# Side-chain substitutions in a nanobody against a CesT family protein

Our target is a Tir chaperone protein (CesT) family protein from Sphingomonadales, possibly a single domain of it: MFPRIREITDAFGGRLRVSVEEHPSGALIVVERPDLGGRPRILLDGYGVDVLAGYIMSARLSVPQGLPDEHVDGMFATRFRLDLDPSAALVLSQEGAASLEIAAPFWDRLYAELCIVAAHARELTRRAEARIH

Our starting binder is a nanobody of 122 residues: EVQLVESGGGLVQPGRSLTLSCAASGFTVRYNLMGWYRQAPGKQRELVALISYESTSYADSVKGRFTISRDNAKNSIYLQMNSLRPEDTALYYCAKVEYDPDDPEEVKVLYWGQGTQVTVSS

The predicted pose of the binder on its target:
Amino acid sequence: MFPRIREITDAFGGRLRVSVEEHPSGALIVVERPDLGGRPRILLDGYGVDVLAGYIMSARLSVPQGLPDEHVDGMFATRFRLDLDPSAALVLSQEGAASLEIAAPFWDRLYAELCIVAAHARELTRRAEARIH
Amino acid sequence: EVQLVESGGGLVQPGRSLTLSCAASGFTVRYNLMGWYRQAPGKQRELVALISYESTSYADSVKGRFTISRDNAKNSIYLQMNSLRPEDTALYYCAKVEYDPDDPEEVKVLYWGQGTQVTVSS
């Protein structure tokens, strides 16, 4: 059984956590900064994760030119934005929640964790459906 | 402009089946959280079924009898209702919905259809 929580730590003690939570409408992927006050977080469904993974890849190729905002509907309305000033970071925001910033040094590792976590989320959904049937 | 147009309601005998349809315009149903709600006379509107990009869920009272589905090419969702009972008599609404990120158990309805009547009686 793979762990449902994945964490990325930088050299300065910053932490970026990616986890899976069960939900009646499908597994959720949670991205959060547990090292910060208020522990800002963003909730995504599988579609939102796919769009975020694509946005990370586009951002890597678009620095320093910039990249248009991405708006994701699905279970939670979410906005992805690339900030370049003072340095490259992704900003994820959801209405009524704090924004989450992801500095460029985290991007490659976050991309990898999103792919792993999305695979776990699909497996949990399959197992839940099997128990019901 | 977002529009949801339900169809397929009618009068049916108990034990029979009926399929409701909801044609959507102004957005793509494929990626959106959509639901069927119903309102029986004198009662509050209640959630019947939800369909997300990856999953479906149902109210306990309809599990095993009702099936929500989606046809992306027709930008539509459906409710297949089997083994209908008199207590299923209600005005059925299609809805575009989303969850609240601060309270992920809370569903809020963004848009309602006008409803289609289902009457189950002898």
């Amino acid at each position: 059984m793979f762990p449902r929580i994945r964490e990325i730590t930088d050299a300065f003690g910053g932490r970026l956590r990616v986890s899976v939570e069960e939900h009646p409408s499908g597994a959720l992927i949670v991205v959060e900064r547990p090292d910060l006050g208020g522990r800002p977080r963003i909730l995504l469904d599988g579609y939102g994760v796919d769009v975020l993974a694509g946005y990370i890849m586009s951002a890597r190729l678009s620095v320093p030119q910039g990249l248009p905002d991405e708006h994701v509907d699905g279970m939670f309305a979410t906005r992805f934005r690339l900030d370049l000033d003072p340095s490259a970071a992704l900003v994820l925001s959801q209405e009524g929640a704090a924004s989450l910033e992801i500095a460029a040094p985290f991007w490659d590792r976050l991309y990898a964790e999103l792919c792993i976590v999305a695979a776990h989320a699909r497996e949990l959904t399959r197992r839940a459906e099997a128990r019901i049937h | 402009e977002v529009q949801l147009v339900e169809s397929g309601g009618g009068l049916v005998q108990p034990g029979r089946s009926l399929t409701l349809s909801c044609a959507a315009s102004g957005f793509t149903v494929r990626y959106n959280l959509m639901g069927w709600y119903r309102q029986a006379p004198g009662k509050q509107r209640e959630l019947v079924a939800l369909i997300s990009y990856e999953s479906t869920s149902y109210a306990d009272s309809v599990k095993g009898r009702f099936t929500i589905s989606r046809d992306n090419a027709k930008n539509s969702i459906y409710l297949q209702m089997n083994s209908l009972r008199p207590e299923d008599t209600a005005l059925y609404y299609c809805a575009k919905v989303e969850y609240d990120p601060d309270d992920p158990e809370e569903v809020k309805v963004l848009y309602w259809g006008q409803g289609t009547q289902v009457t189950v009686s002898s």

Numbering runs sequentially along each chain, without an antibody scheme. All the structures are models, and every effect on binding is a computed estimate that no experiment has tested.

Let's look at the site, much of which is made of target loops. The binder's third recognition loop, CDR3, meets the target around His23, Ser25, Met75 and Phe76, while CDR1 and CDR2 each set a tyrosine against the target's Tyr47, on a helix. Each step makes one substitution in the binder and is compared with the baseline, meaning the best design so far.

1. We begin in CDR3 with Asp100 to Pro, and predicted binding is far weaker. The aspartate only grazes the target's Phe76, yet with proline the binder cannot be placed reliably. So small a contact hardly explains the loss. Proline restricts the backbone and removes its amide hydrogen, which may disturb the loop's shape. We keep Asp100.

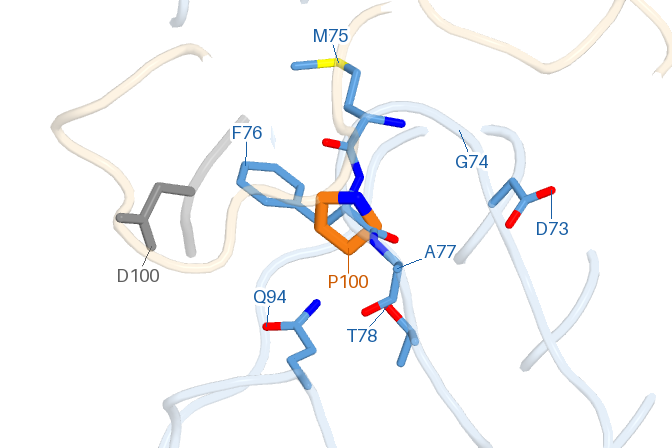
Asp100 to Pro, laid onto the earlier pose near target Phe76, with the old side chain gray, the new one orange and target residues blue. Only one of the repeated predictions is pictured each time, with dashes for its possible hydrogen bonds; the text counts only contacts that most of the models share.

2. Glu54 to Asp, in CDR2, leaves predicted binding about the same. Glutamate brushes the target's Gly46 and Tyr47, whereas the shorter aspartate brushes Ser25, Gly26, Thr125 and Glu129. One set of marginal contacts seems to replace another, and Glu54 stays.

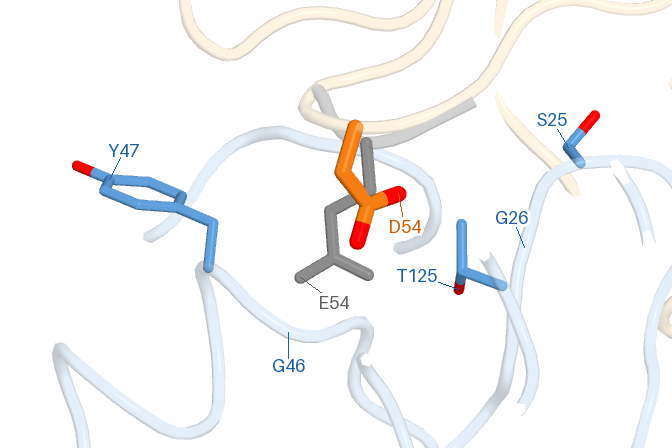
Glu54 to Asp among target Ser25, Gly26, Gly46, Tyr47 and Thr125.

3. The same shortening in CDR3, Glu98 to Asp, has a large negative predicted effect. Glutamate sits near a like charge, the target's Glu95, and the aspartate variant has no dependable pose. Aspartate retains the charge and holds it closer to the backbone, where it may be harder to accommodate. The baseline is unchanged.

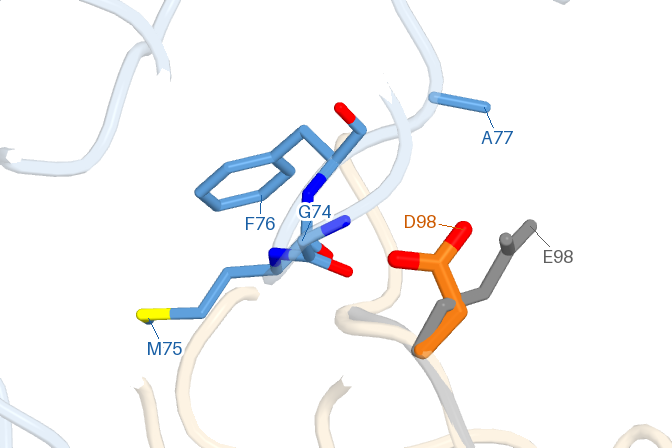
Glu98 to Asp, laid onto the earlier pose beside target Gly74 through Ala77.

4. With Tyr53 to Ile in CDR2, predicted binding becomes much weaker. The tyrosine rests against the target's Tyr47, and without it the modeled arrangement is uncertain. Isoleucine is hydrophobic, but its short, branched shape probably cannot stand in for a broad ring. Tyr53 remains.

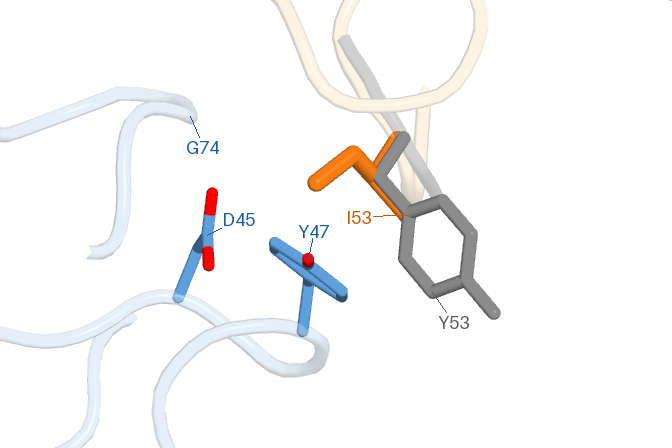
Tyr53 to Ile, laid onto the earlier pose near target Asp45, Tyr47 and Gly74.

5. Next is Glu105 to Tyr in CDR3, and predicted binding is far stronger. Glutamate has no consistent partner, while tyrosine lies against the target's His23 and Pro24. Both offer ring surfaces that suit an aromatic neighbor, which likely accounts for much of the gain. Elsewhere, binder Glu54 gains a hydrogen bond to the backbone of target Ala27, and binder Pro104 picks up contact with target Leu28. Tyr105 enters the baseline.

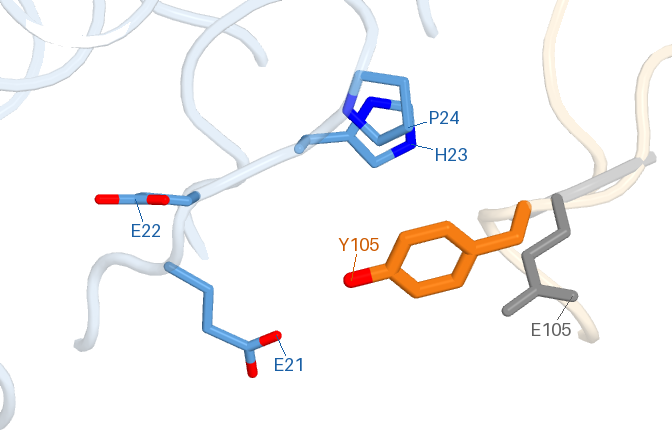
Glu105 to Tyr beside target Glu21, Glu22, His23 and Pro24.

6. For Tyr99 to Val, also in CDR3, the predicted effect is strongly negative. This tyrosine nestles among the target's His23, Ser25, Met75 and Phe76, hydrogen-bonds to Ser25, and pairs backbone to backbone with Met75. The valine variant has no trustworthy placement, presumably because so small a side chain cannot span the two target loops. We retain Tyr99.

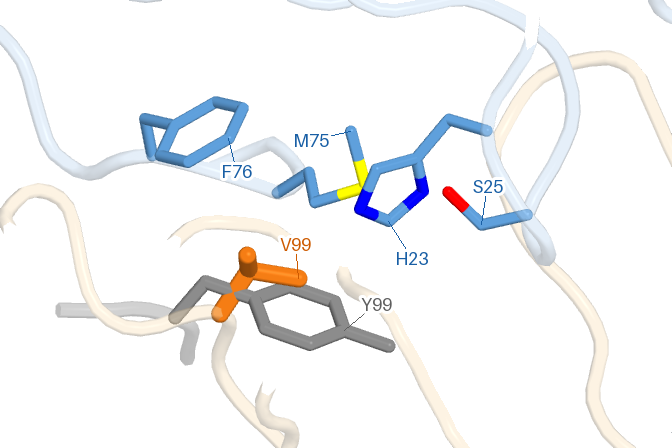
Tyr99 to Val among target His23, Ser25, Met75 and Phe76.

7. Further along CDR3, Pro104 to Asn makes predicted binding much weaker. Proline sits against the target's Leu28, Leu43 and Phe76, and its backbone hydrogen-bonds to target His23. With asparagine, the binder's position is unresolved. A flexible, polar residue is plausibly a poor match for this hydrophobic patch, and Pro104 stays.

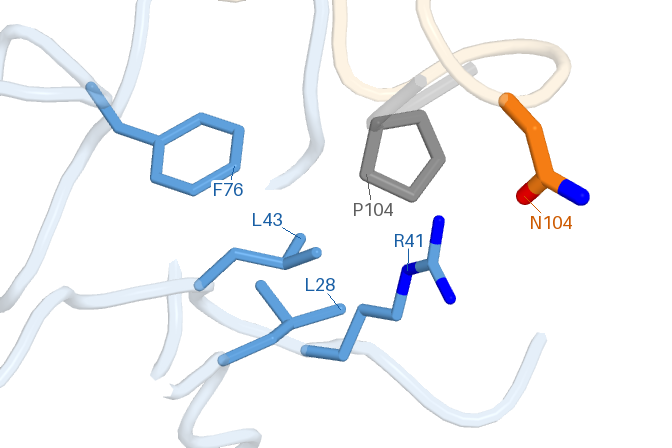
Pro104 to Asn, laid onto the earlier pose near target Leu28, Arg41, Leu43 and Phe76.

8. Now take Glu98 to Asn, whose predicted effect is positive. In the current baseline, glutamate only skims the target's Gly74, Met75 and Ala77. Asparagine forms a hydrogen bond to the backbone of Gly74. Its neutral amide can donate a hydrogen bond where a carboxylate cannot, which may be the advantage. We carry Asn98 forward.

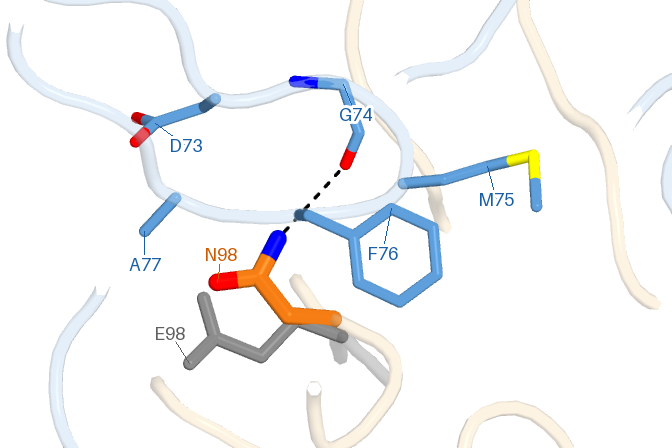
Glu98 to Asn beside target Asp73 through Ala77.

9. Asn98 to Asp gives far weaker predicted binding. In place of a pose with a hydrogen bond to target Gly74, we have no reliable pose at all. The two side chains are nearly the same size, so the likely causes are the negative charge, near the target's Asp73, and the missing donor. Asn98 is kept.

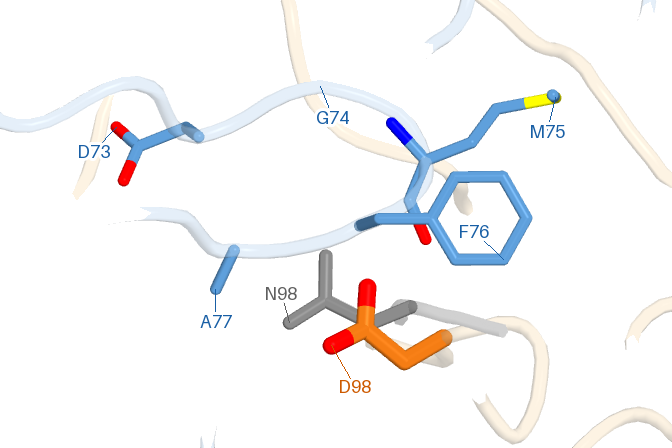
Asn98 to Asp near target Asp73, Gly74 and Phe76.

10. Back in CDR2, Tyr53 to Phe has an essentially neutral predicted effect. Either ring lies against the target's Tyr47. Taken with the isoleucine result, this suggests that the ring matters and the hydroxyl is dispensable. The baseline keeps tyrosine.

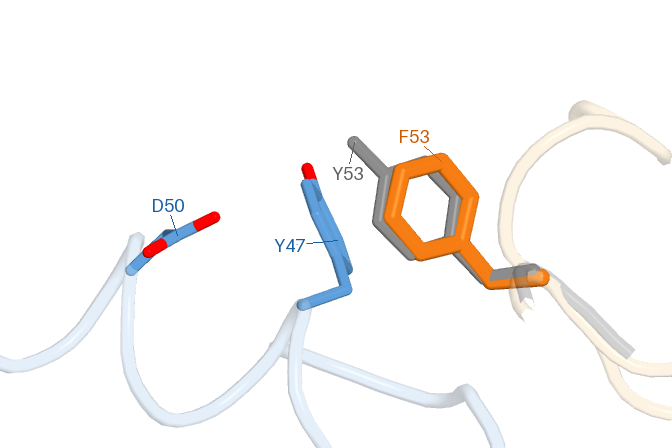
Tyr53 to Phe beside target Tyr47 and Asp50.

11. Near the start of CDR3, Val97 to Gly yields stronger predicted binding. Both residues make only glancing contact with the target's Gly74, so we look elsewhere. Binder Asn98 gains a hydrogen bond to target Asp73 and contact with Phe76. Binder Ser55 now leans on target Ser25 but loses its hydrogen bonds to the backbones of Ser25 and Gly26. Glycine may give the loop freedom to seat Asn98 more closely. Gly97 joins the baseline.

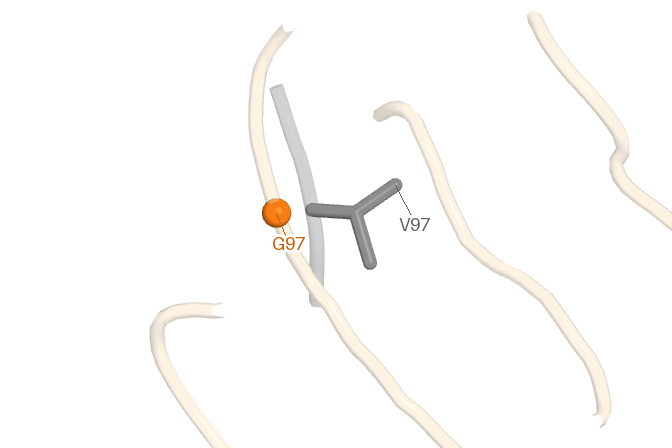
Val97 to Gly, with no target residue close enough to be drawn.

12. In CDR1, Leu33 to Pro has a sharply negative predicted effect. Leucine lightly touches the target's Ser25, Gly74 and Met75, and proline actually sits more firmly on the latter two. Binder Ser55 regains its hydrogen bond to target Ser25, binder Tyr58 meets target Ile132, and binder Tyr105 hydrogen-bonds to target Glu21. However, binder Ser52 loses its packing against target Ser25, and binder Glu54 loses hydrogen bonds to the target backbone at Ala27 and Gly46. Those losses, or backbone strain from proline, may outweigh the new contacts. Leu33 stays.

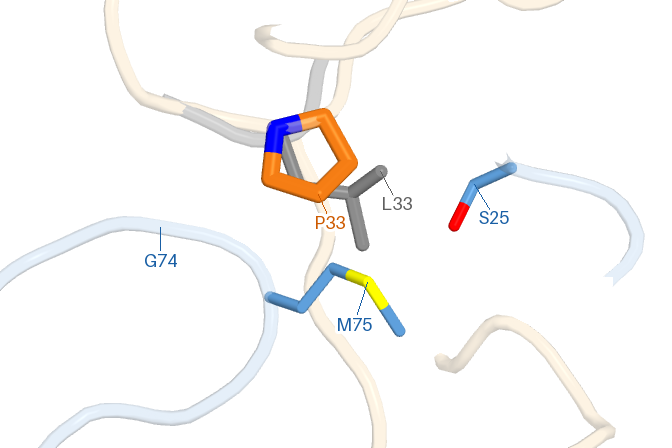
Leu33 to Pro near target Ser25, Gly74 and Met75.

13. Tyr31 to Phe, also in CDR1, scarcely changes predicted binding. Contact with the target's Tyr47 persists, so here too the hydroxyl appears to add little. We continue with Tyr31.

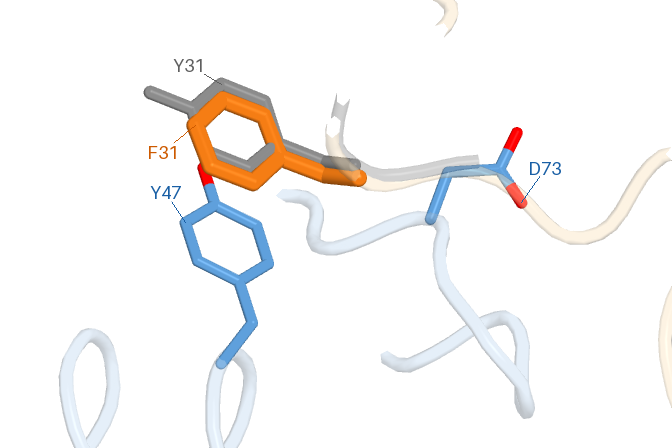
Tyr31 to Phe beside target Tyr47 and Asp73.

14. Asn98 to Glu restores the starting residue, and predicted binding is much weaker. Asparagine hydrogen-bonds to the target's Asp73 and Gly74 backbone and fits against Phe76 and Ala77. Glutamate merely grazes target Gly74, Met75 and Ala77, and the salt bridge from binder Lys96 to target Asp73 disappears. An acid again seems ill suited to this acidic neighborhood, and Asn98 remains.

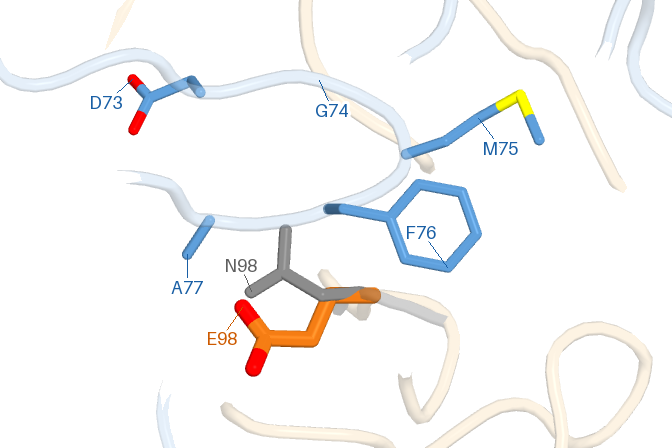
Asn98 to Glu alongside target Asp73 through Ala77.

15. With the opposite charge, Asn98 to Arg, the predicted effect is negative. Arginine forms a salt bridge with the target's Asp73 and still meets Ala77, but gives up the Gly74 hydrogen bond and the Phe76 contact. The penalty is smaller than for either acid, which suggests that charge counts but a compact, neutral amide fits best. We stay with Asn98.

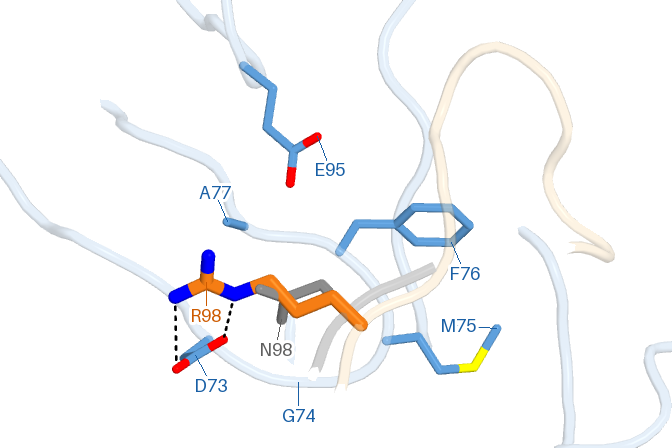
Asn98 to Arg near target Asp73, Phe76, Ala77 and Glu95.

16. Asn32 to His, in CDR1, leaves predicted binding roughly level. Both residues rest against the target's Asp73, and histidine adds a hydrogen bond to its backbone. The contacts do not explain why that bond brings no clear benefit. Asn32 is retained.

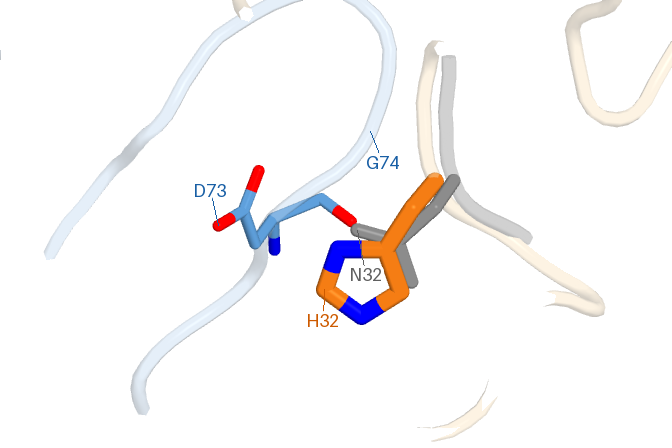
Asn32 to His beside target Asp73 and Gly74.

The best design of the series carries Val97 to Gly, Glu98 to Asn and Glu105 to Tyr. Its interface is modeled with confidence, and its predicted binding is far stronger than that of the starting design.

Here is its sequence: EVQLVESGGGLVQPGRSLTLSCAASGFTVRYNLMGWYRQAPGKQRELVALISYESTSYADSVKGRFTISRDNAKNSIYLQMNSLRPEDTALYYCAKGNYDPDDPYEVKVLYWGQGTQVTVSS

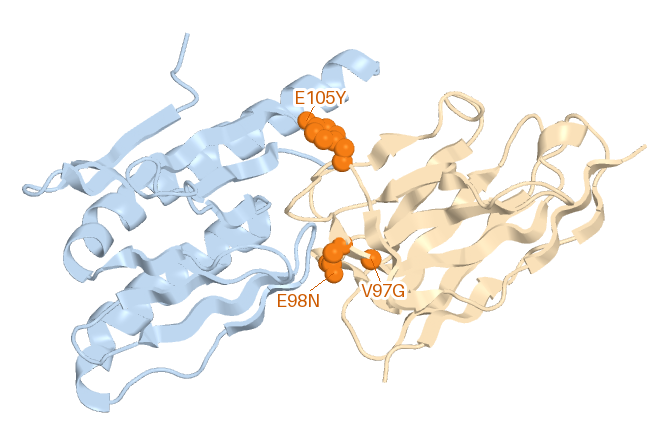
The whole final complex, with the target pale blue, the binder pale orange and the side chains that differ from the start as orange spheres.

So what does this target want from a binder? The predictions favor an interface carried largely by CDR3. Tyr99 spans the target loops bearing His23 and Met75, Pro104 covers the hydrophobic patch at target Leu43 and Phe76, and Tyr105 lays a ring against target His23 and Pro24. At binder position 98 they favor a small, neutral amide that hydrogen-bonds to target Asp73 and Gly74, with glycine before it. Binder Lys96 and Pro101 add modeled contacts, though neither is varied here.

Outside CDR3, the predictions favor an aromatic ring at binder position 53 against target Tyr47, and tyrosine and phenylalanine serve about equally there and at 31. Binder position 32 accepts asparagine or histidine. Position 54 accepts either acid in the starting design, although that comparison precedes the hydrogen bonds Glu54 later makes.

The changes to avoid in the binder, by these predictions, are a charge at 98, especially a negative one, small branched side chains at 53 or 99, asparagine at 104, and proline at 33 or 100, even though the residues at those last two positions hardly reach the target.